User: The target is Stage V sporulation protein G from Eubacteriales, or possibly one domain of it.

Target sequence: MILNKITTVEATTTDGKRMVEGTDYVIILSDRSLCGTYRGITKKSALMFEVPVKGENIRFNIMPNSVKKIFEATIEVKQEYMNAPEQEESTHDN

Starting minibinder: GLKVTVEAELKVDIDDDGDIYFDKTVKVRDEDGNLILKVWVRLRLPGASDEVTANDIDFTTYTEKDDDGKDVLVISAFNGDGANEFVFPLN

The predicted pose of the binder on its target:
Amino acid sequence: MILNKITTVEATTTDGKRMVEGTDYVIILSDRSLCGTYRGITKKSALMFEVPVKGENIRFNIMPNSVKKIFEATIEVKQEYMNAPEQEESTHDN
Amino acid sequence: GLKVTVEAELKVDIDDDGDIYFDKTVKVRDEDGNLILKVWVRLRLPGASDEVTANDIDFTTYTEKDDDGKDVLVISAFNGDGANEFVFPLN
């Protein structure tokens, strides 16, 4: 018989809600804030987030003791161009 | 060379459910005063109204040139070294 010990660690928000992988969170640190998609906890108990940086998703690992506040968040963006940007170099004349 | 004026406003609202909303509105005008772009960015924090203030969230707005030399509007929703940047071509 082989006995295996399994330990599960879960993160909670500032208001005590369990953090869910794939959900977006605002992370408030002492000197900055971030918004990212939660991807779980590393073996060293760092919180994993994916954060968009200039169109690329970058993995950030954040130590729990550096987090001042963390909350579930959503971001919505709407835009309206009065004259749409041209897809090719436009001609200026005629 | 693109010369523009950027006008930005942040509104913070709390609804009846205690959700807090940060609404950033940005308007870009050409040098003649014609509106060329409007952007609205909303951050919603469900149930957070008692624990988060406007000072906890930083929105910055600026223009720059991209790698191809084209002018873009940048809205950074957070103070995180280029993280959470929304980029809008101007030309």

Where does the binder sit?

Model: Its third strand pairs, backbone to backbone, with the target stretch from T74 to M82. Nearby binder side chains cover a largely nonpolar surface that includes target V26, I28, C35, F71, I75 and V77. All structures and outcomes here are computed rather than measured, and may be mistaken.

User: The starting design is our first incumbent, the one to beat. On its third strand, L43 rests against target V26 and I75, and L45 against target V26 and A73. Is predicted binding lower or higher after L43S/L45V?

Model: Much lower, and the mutant cannot be placed reliably on the target. Shortening both leucines and making one polar probably strips away hydrophobic packing, though their effects cannot be separated.

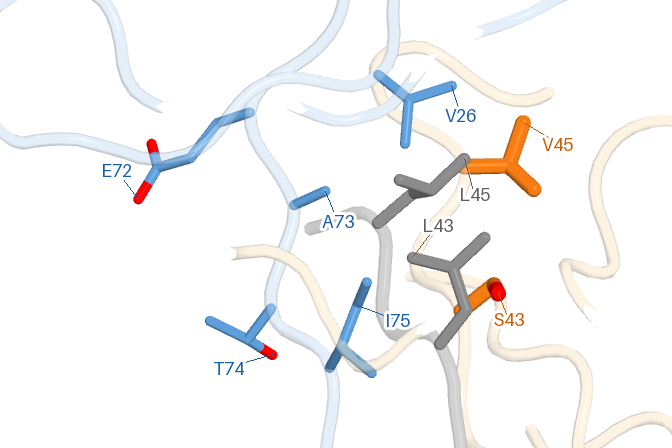
L43S/L45V is overlaid on the incumbent's pose near target V26, A73 and I75, with old side chains gray, new ones orange and target residues blue. These views use one predicted model apiece and draw its polar contacts as dashes; the text counts only contacts that most of the models share.

User: Binder W40 lies against target E76 and K78, while loop residue D56 touches target I28 and forms a salt bridge with K69. How does binding shift, if at all, with W40F/D56E?

Model: It isn't predicted to shift. F40 keeps the backbone hydrogen bond to target K78 but loses the packing. E56 preserves the aspartate's contacts, leans on target K69 and adds a backbone hydrogen bond to S33. The changes may offset each other, or both may matter little.

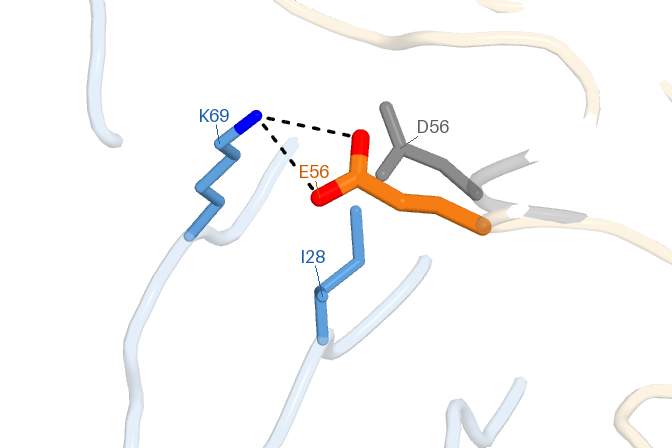
D56E is shown with target I28 and K69.

User: Binder K38 pairs through its backbone with target E80, and L43 touches target V26 and I75. Quick check on K38E/L43F: gain, loss or wash?

Model: A predicted wash. The backbone bond survives the charge reversal. F43 touches target C35 and I75, while binder N84 loses its bond to target P52. Position 43 apparently accepts another large hydrophobic residue.

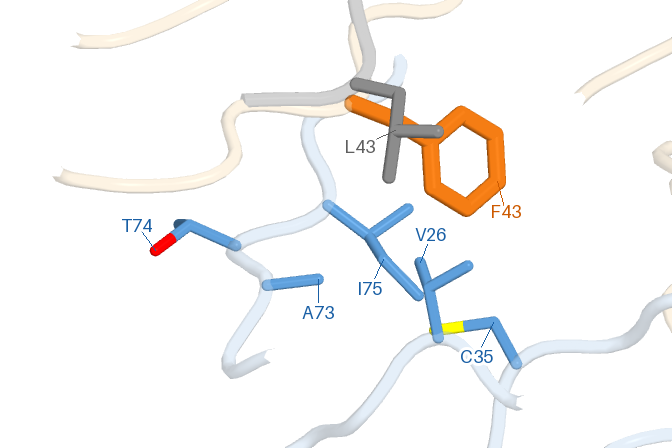
L43F is shown among target V26, C35 and I75.

User: W40E/L43N replaces the tryptophan lying on target E76 and K78 and the leucine on target V26 and I75. Keep, cut or indifferent?

Model: Cut; predicted binding worsens sharply, and no dependable pose emerges. Asparagine probably suits the nonpolar patch poorly, and the new glutamate might also repel target E76.

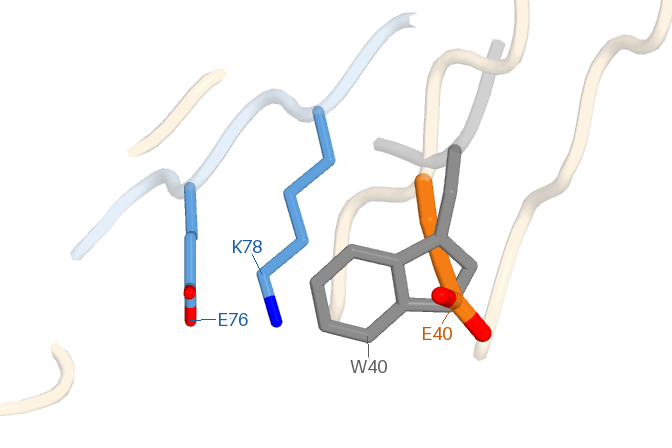
W40E is overlaid on the incumbent's pose beside target E76 and K78.

User: Binder loop residue L35 touches target M82. Would one expect L35M/L43N, which again alters the leucine over target V26 and I75, to bind less well than the incumbent?

Model: Yes, far weaker binding is expected, again without a trustworthy pose. Methionine is a mild replacement, so suspicion falls on L43N. Every mutant with a polar residue at 43 has fared badly, although none changes it alone.

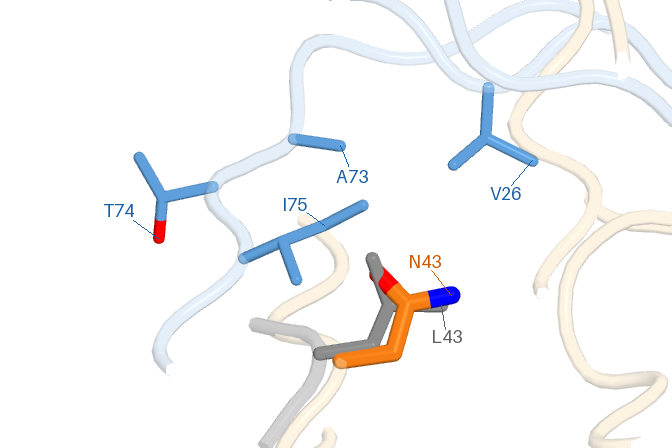
L43N is overlaid on the incumbent's pose near target V26, A73 and I75.

User: In a binder loop, F78 covers target V26, S33, L34 and C35, while N79 only grazes target D31, R32 and S33. Is binding lower or higher after F78L/N79S?

Model: Neither; the prediction is essentially the same. L78 retains only target L34, and S79 brushes target R32. Binder I57 gains packing against target I28, which may compensate for the missing ring.

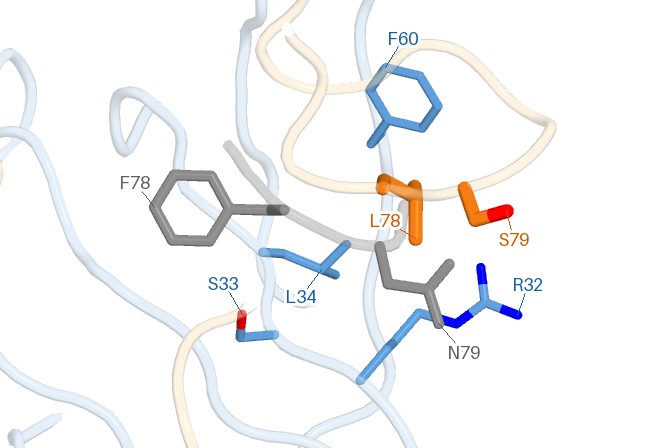
F78L/N79S is shown near target R32, S33 and L34, with the old binder overlaid on the new pose.

User: Binder L35 touches target M82, and F86, on the sixth strand, sits on target I75 and V77. Does binding shift with L35K/F86S?

Model: Not in the prediction. K35 still reaches target M82, plausibly through its hydrocarbon stem. S86 hardly meets target V77, and the contacts don't explain why losing that ring costs so little.

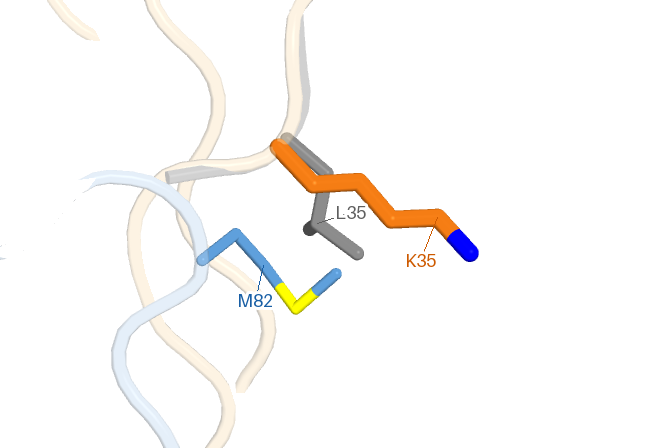
L35K is shown beside target M82.

User: L35F/E85Y changes the same leucine on target M82, plus a sixth-strand glutamate lying against target K54. Gain, loss or wash?

Model: A wash, as modelled. F35 stays on target M82, while Y85 only skims target V53. Binder L43 loses contact with target I75, and N84 its bond to target P52. Position 35 seems to tolerate quite different side chains.

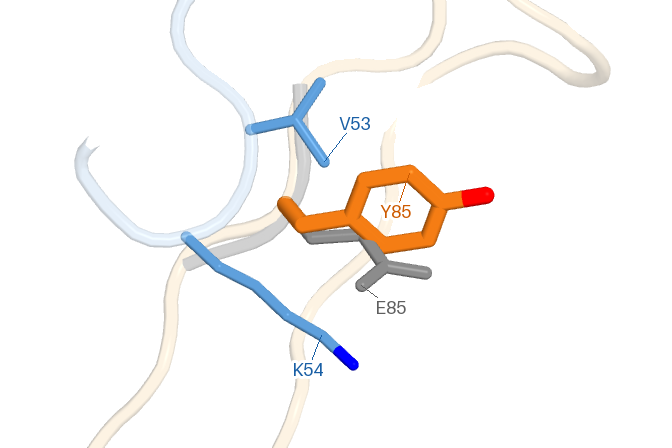
E85Y is shown with target V53 and K54.

User: In the binder's loops, D58 grazes target S33, while N84 touches target C35 and hydrogen-bonds to the backbones of C35 and P52. What's the call on D58G/N84F: keep, cut or indifferent?

Model: Keep; predicted binding improves, and this mutant becomes the incumbent. F84 gives up the hydrogen bonds and nestles against target C35 and I75, while G58 makes no lasting contact. Binder E51 gains a salt bridge to target K69, and V52 reaches target I28. Binder L43, L45 and D56 lose target I75, A73 and I28, respectively. Covering nonpolar surface from position 84 is a likely benefit, but the glycine may also help by letting its loop adjust.

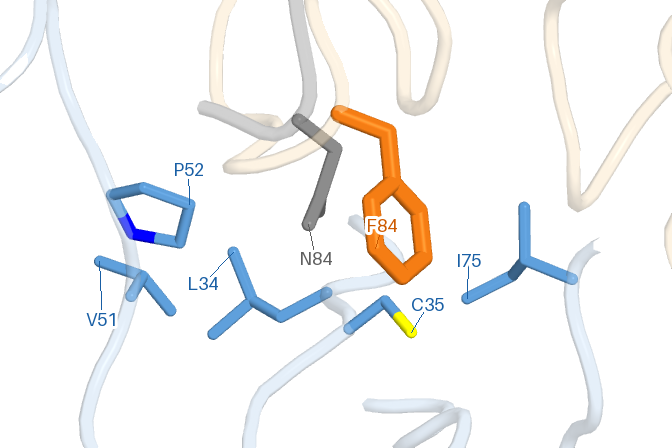
N84F is shown among target C35, P52 and I75.

User: Binder K38 has its backbone bond to target E80, and S76, on the fifth strand, has no stable target contact. Would one anticipate weaker binding from K38I/S76K than from the new incumbent?

Model: Yes, weaker binding is predicted. I38 keeps the bond and touches target M82, while K76 remains out of contact. Some packing returns elsewhere, but binder W40 stops resting on target E76, and E51 on target K69. These mixed changes offer no clear explanation.

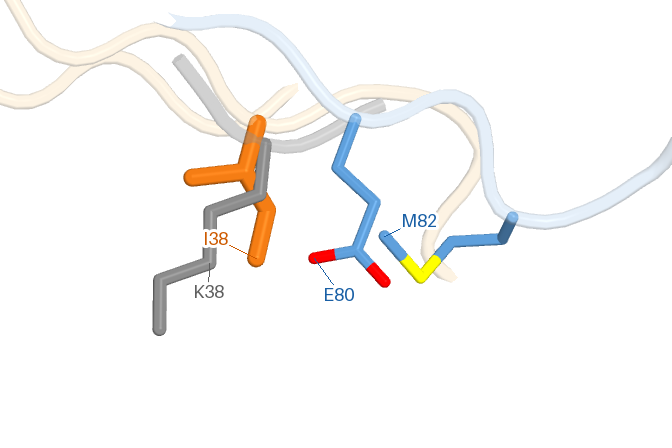
K38I is shown with target E80 and M82.

User: On the binder's sixth strand, F86 covers target I75 and V77, and P89 makes a backbone hydrogen bond to target Y81. Is binding lower or higher after F86Y/P89A?

Model: Neither, by prediction, so the incumbent stays. Y86 covers the same residues, and A89 keeps the bond while touching target P85. Preserving the ring and the backbone interaction probably makes this a mild change.

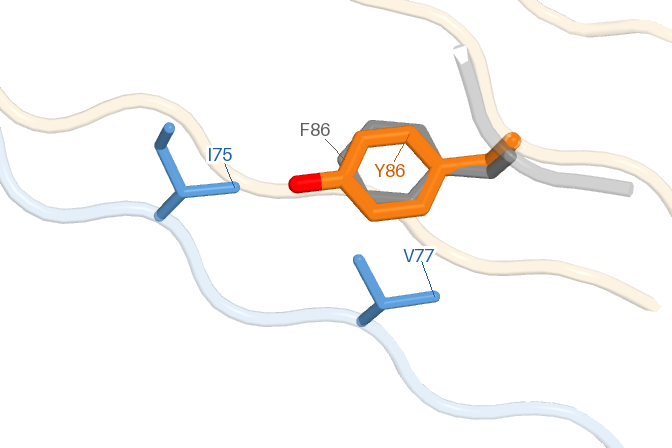
F86Y is shown against target I75 and V77.

User: Binder loop residue G47 brushes target D15 and F71. Binder E51 lies against target F71 and K69, making both a salt bridge and a backbone hydrogen bond to the lysine. How does G47A/E51T shift binding, if at all?

Model: Predicted binding shifts downward. T51 has only a hydrogen bond to target K69, and A47 has no persistent contact. Binder P46 and A48 also change partners. The lost charge pair, a reshaped loop or both could be responsible.

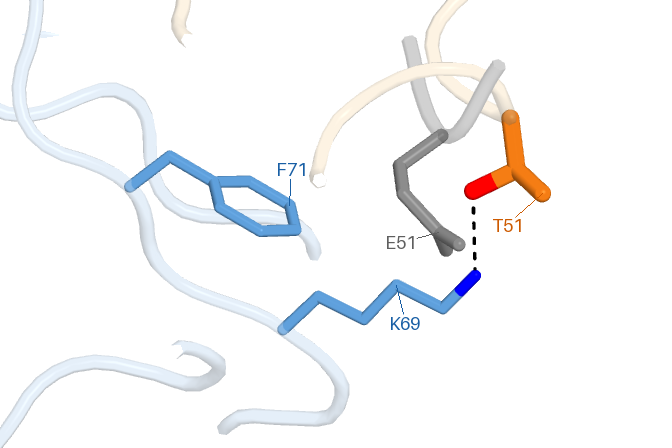
E51T is shown with target K69 and F71.

User: Binder L45 now rests on target V26, and loop residue V52 on target I28 and F71. Is L45T/V52L a gain, loss or wash?

Model: A predicted loss. T45 touches target A73 instead of V26, while L52 keeps the valine's partners. Binder E51 loses its packing and salt bridge with target K69. New contacts, including a salt bridge from binder E64 to target K54, apparently don't compensate. Threonine may be too short and polar to cover target V26.

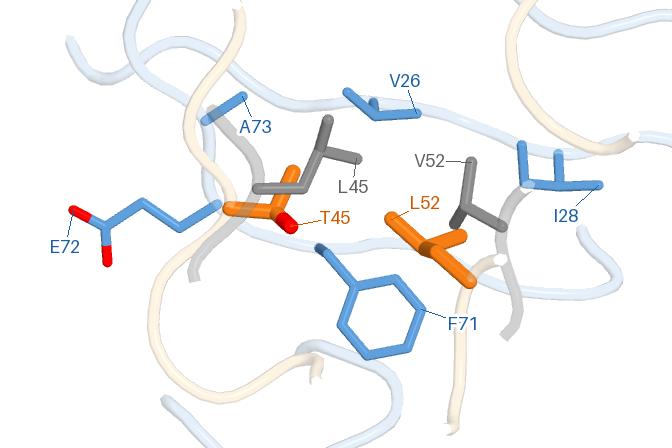
L45T/V52L is shown among target V26, I28, F71 and A73.

User: Binder L37, on the third strand, leans on target Y81, and F84 on target C35 and I75. Keep, cut or indifferent for L37G/F84Y?

Model: Cut; computed binding worsens greatly. Y84 keeps the phenylalanine's partners and adds target V51 and P52, but G37 scarcely reaches target Y81. Binder F86 loses target I75, and F88 loses target V77, despite some new packing along the third strand. Glycine plausibly removes support and loosens that strand, though a cost from burying the tyrosine hydroxyl can't be excluded.

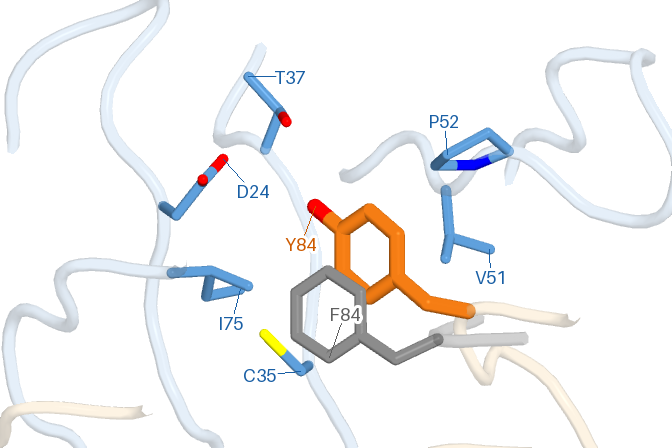
F84Y is shown among target C35, V51, P52 and I75.

User: Binder P46, just past the third strand, touches target E72, and F84 sits on target C35 and I75. Would one expect P46T/F84M to bind less well than the incumbent?

Model: No, better binding is expected, and it becomes the incumbent. T46 makes a backbone-to-backbone hydrogen bond with target E72, and M84 keeps target C35 and I75. Binder L45 regains target A73, while E51 loses its salt bridge. Unlike proline, threonine has a backbone NH, which may let the strand pairing extend. Flexible methionine may also fit better, so neither substitution earns sole credit.

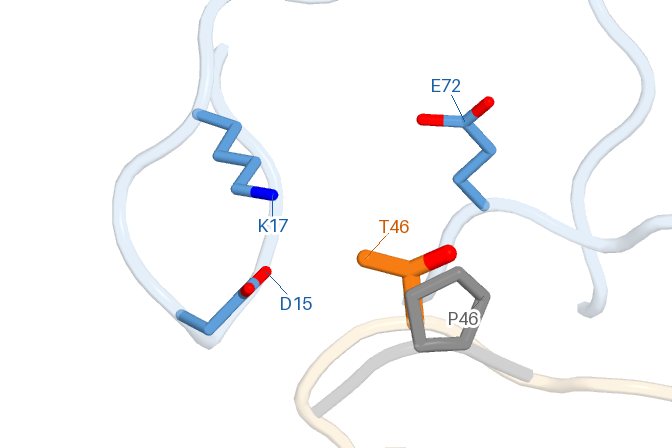
P46T is shown with target D15, K17 and E72.

User: Binder K38 still pairs with the backbone of target E80, and F78 spans target V26, S33, L34 and C35. Is binding lower or higher after K38R/F78N?

Model: It is predicted to be lower. R38 adds a salt bridge to target E80, and binder E51 recovers its own, but N78 retains only target L34. Leucine showed the same narrowed contact in an earlier background without a penalty, so asparagine's polarity may be the trouble.

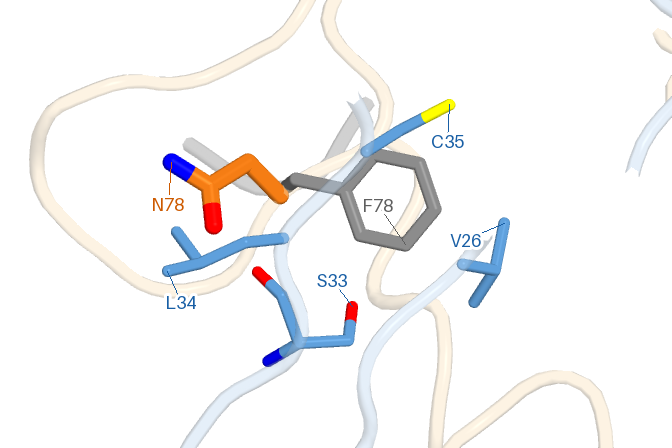
F78N is shown with target V26, S33, L34 and C35.

User: F78I/F86S replaces that same ring and the one over target I75 and V77. How does binding shift, if at all?

Model: Downward, in the prediction. I78 keeps the phenylalanine's partners and binder M84 gains target D24, but S86 only grazes target V77. F86S was tolerated alongside L35K, so the cost may come from isoleucine's shape, from removing both rings together or from the changed background.

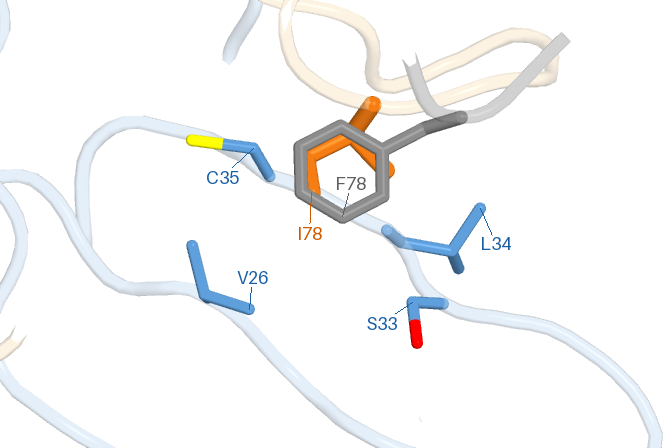
F78I is shown against target V26, S33, L34 and C35.

User: Which design comes out best overall?

Model: The one carrying P46T/D58G/N84M relative to the start. It is predicted to bind far better than the starting design, with a confidently modelled interface.

Final sequence: GLKVTVEAELKVDIDDDGDIYFDKTVKVRDEDGNLILKVWVRLRLTGASDEVTANDIGFTTYTEKDDDGKDVLVISAFNGDGAMEFVFPLN

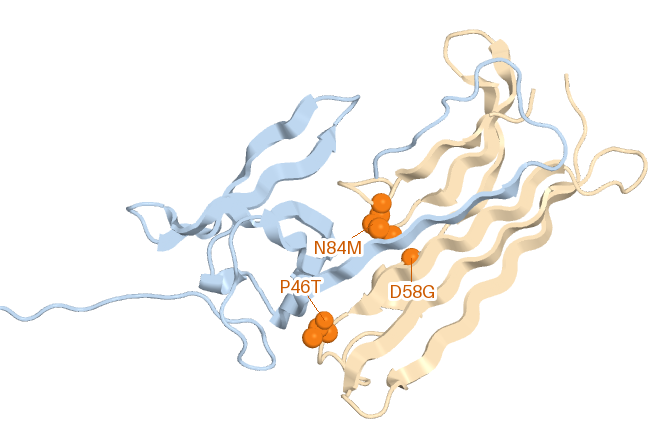
The whole final complex is shown with the target pale blue, the binder pale orange and side chains that differ from the start as orange spheres.

User: What does this target want from a binder?

Model: The predictions favor a paired strand backed by hydrophobic side chains. Binder positions 36, 38, 40, 42 and 44 supply backbone hydrogen bonds, and threonine in place of proline at 46 extends the pairing to target E72.

Over the target patch around V26, C35 and I75, they favor leucine or phenylalanine at binder position 43, leucine at 45, phenylalanine or perhaps leucine at 78, and methionine or phenylalanine at 84, alongside glycine at 58. They also favor keeping binder L37 against target Y81, E51 near target K69, and aromatic rings at 86 and 88 over target V77, though the evidence at 86 is mixed and 88 is untested. Binder position 35 is permissive.

Because the substitutions come in pairs, these preferences are inferences. The predictions argue against polar residues at 43, 45 or 78, glycine at 37, and giving up nonpolar coverage for an extra salt bridge.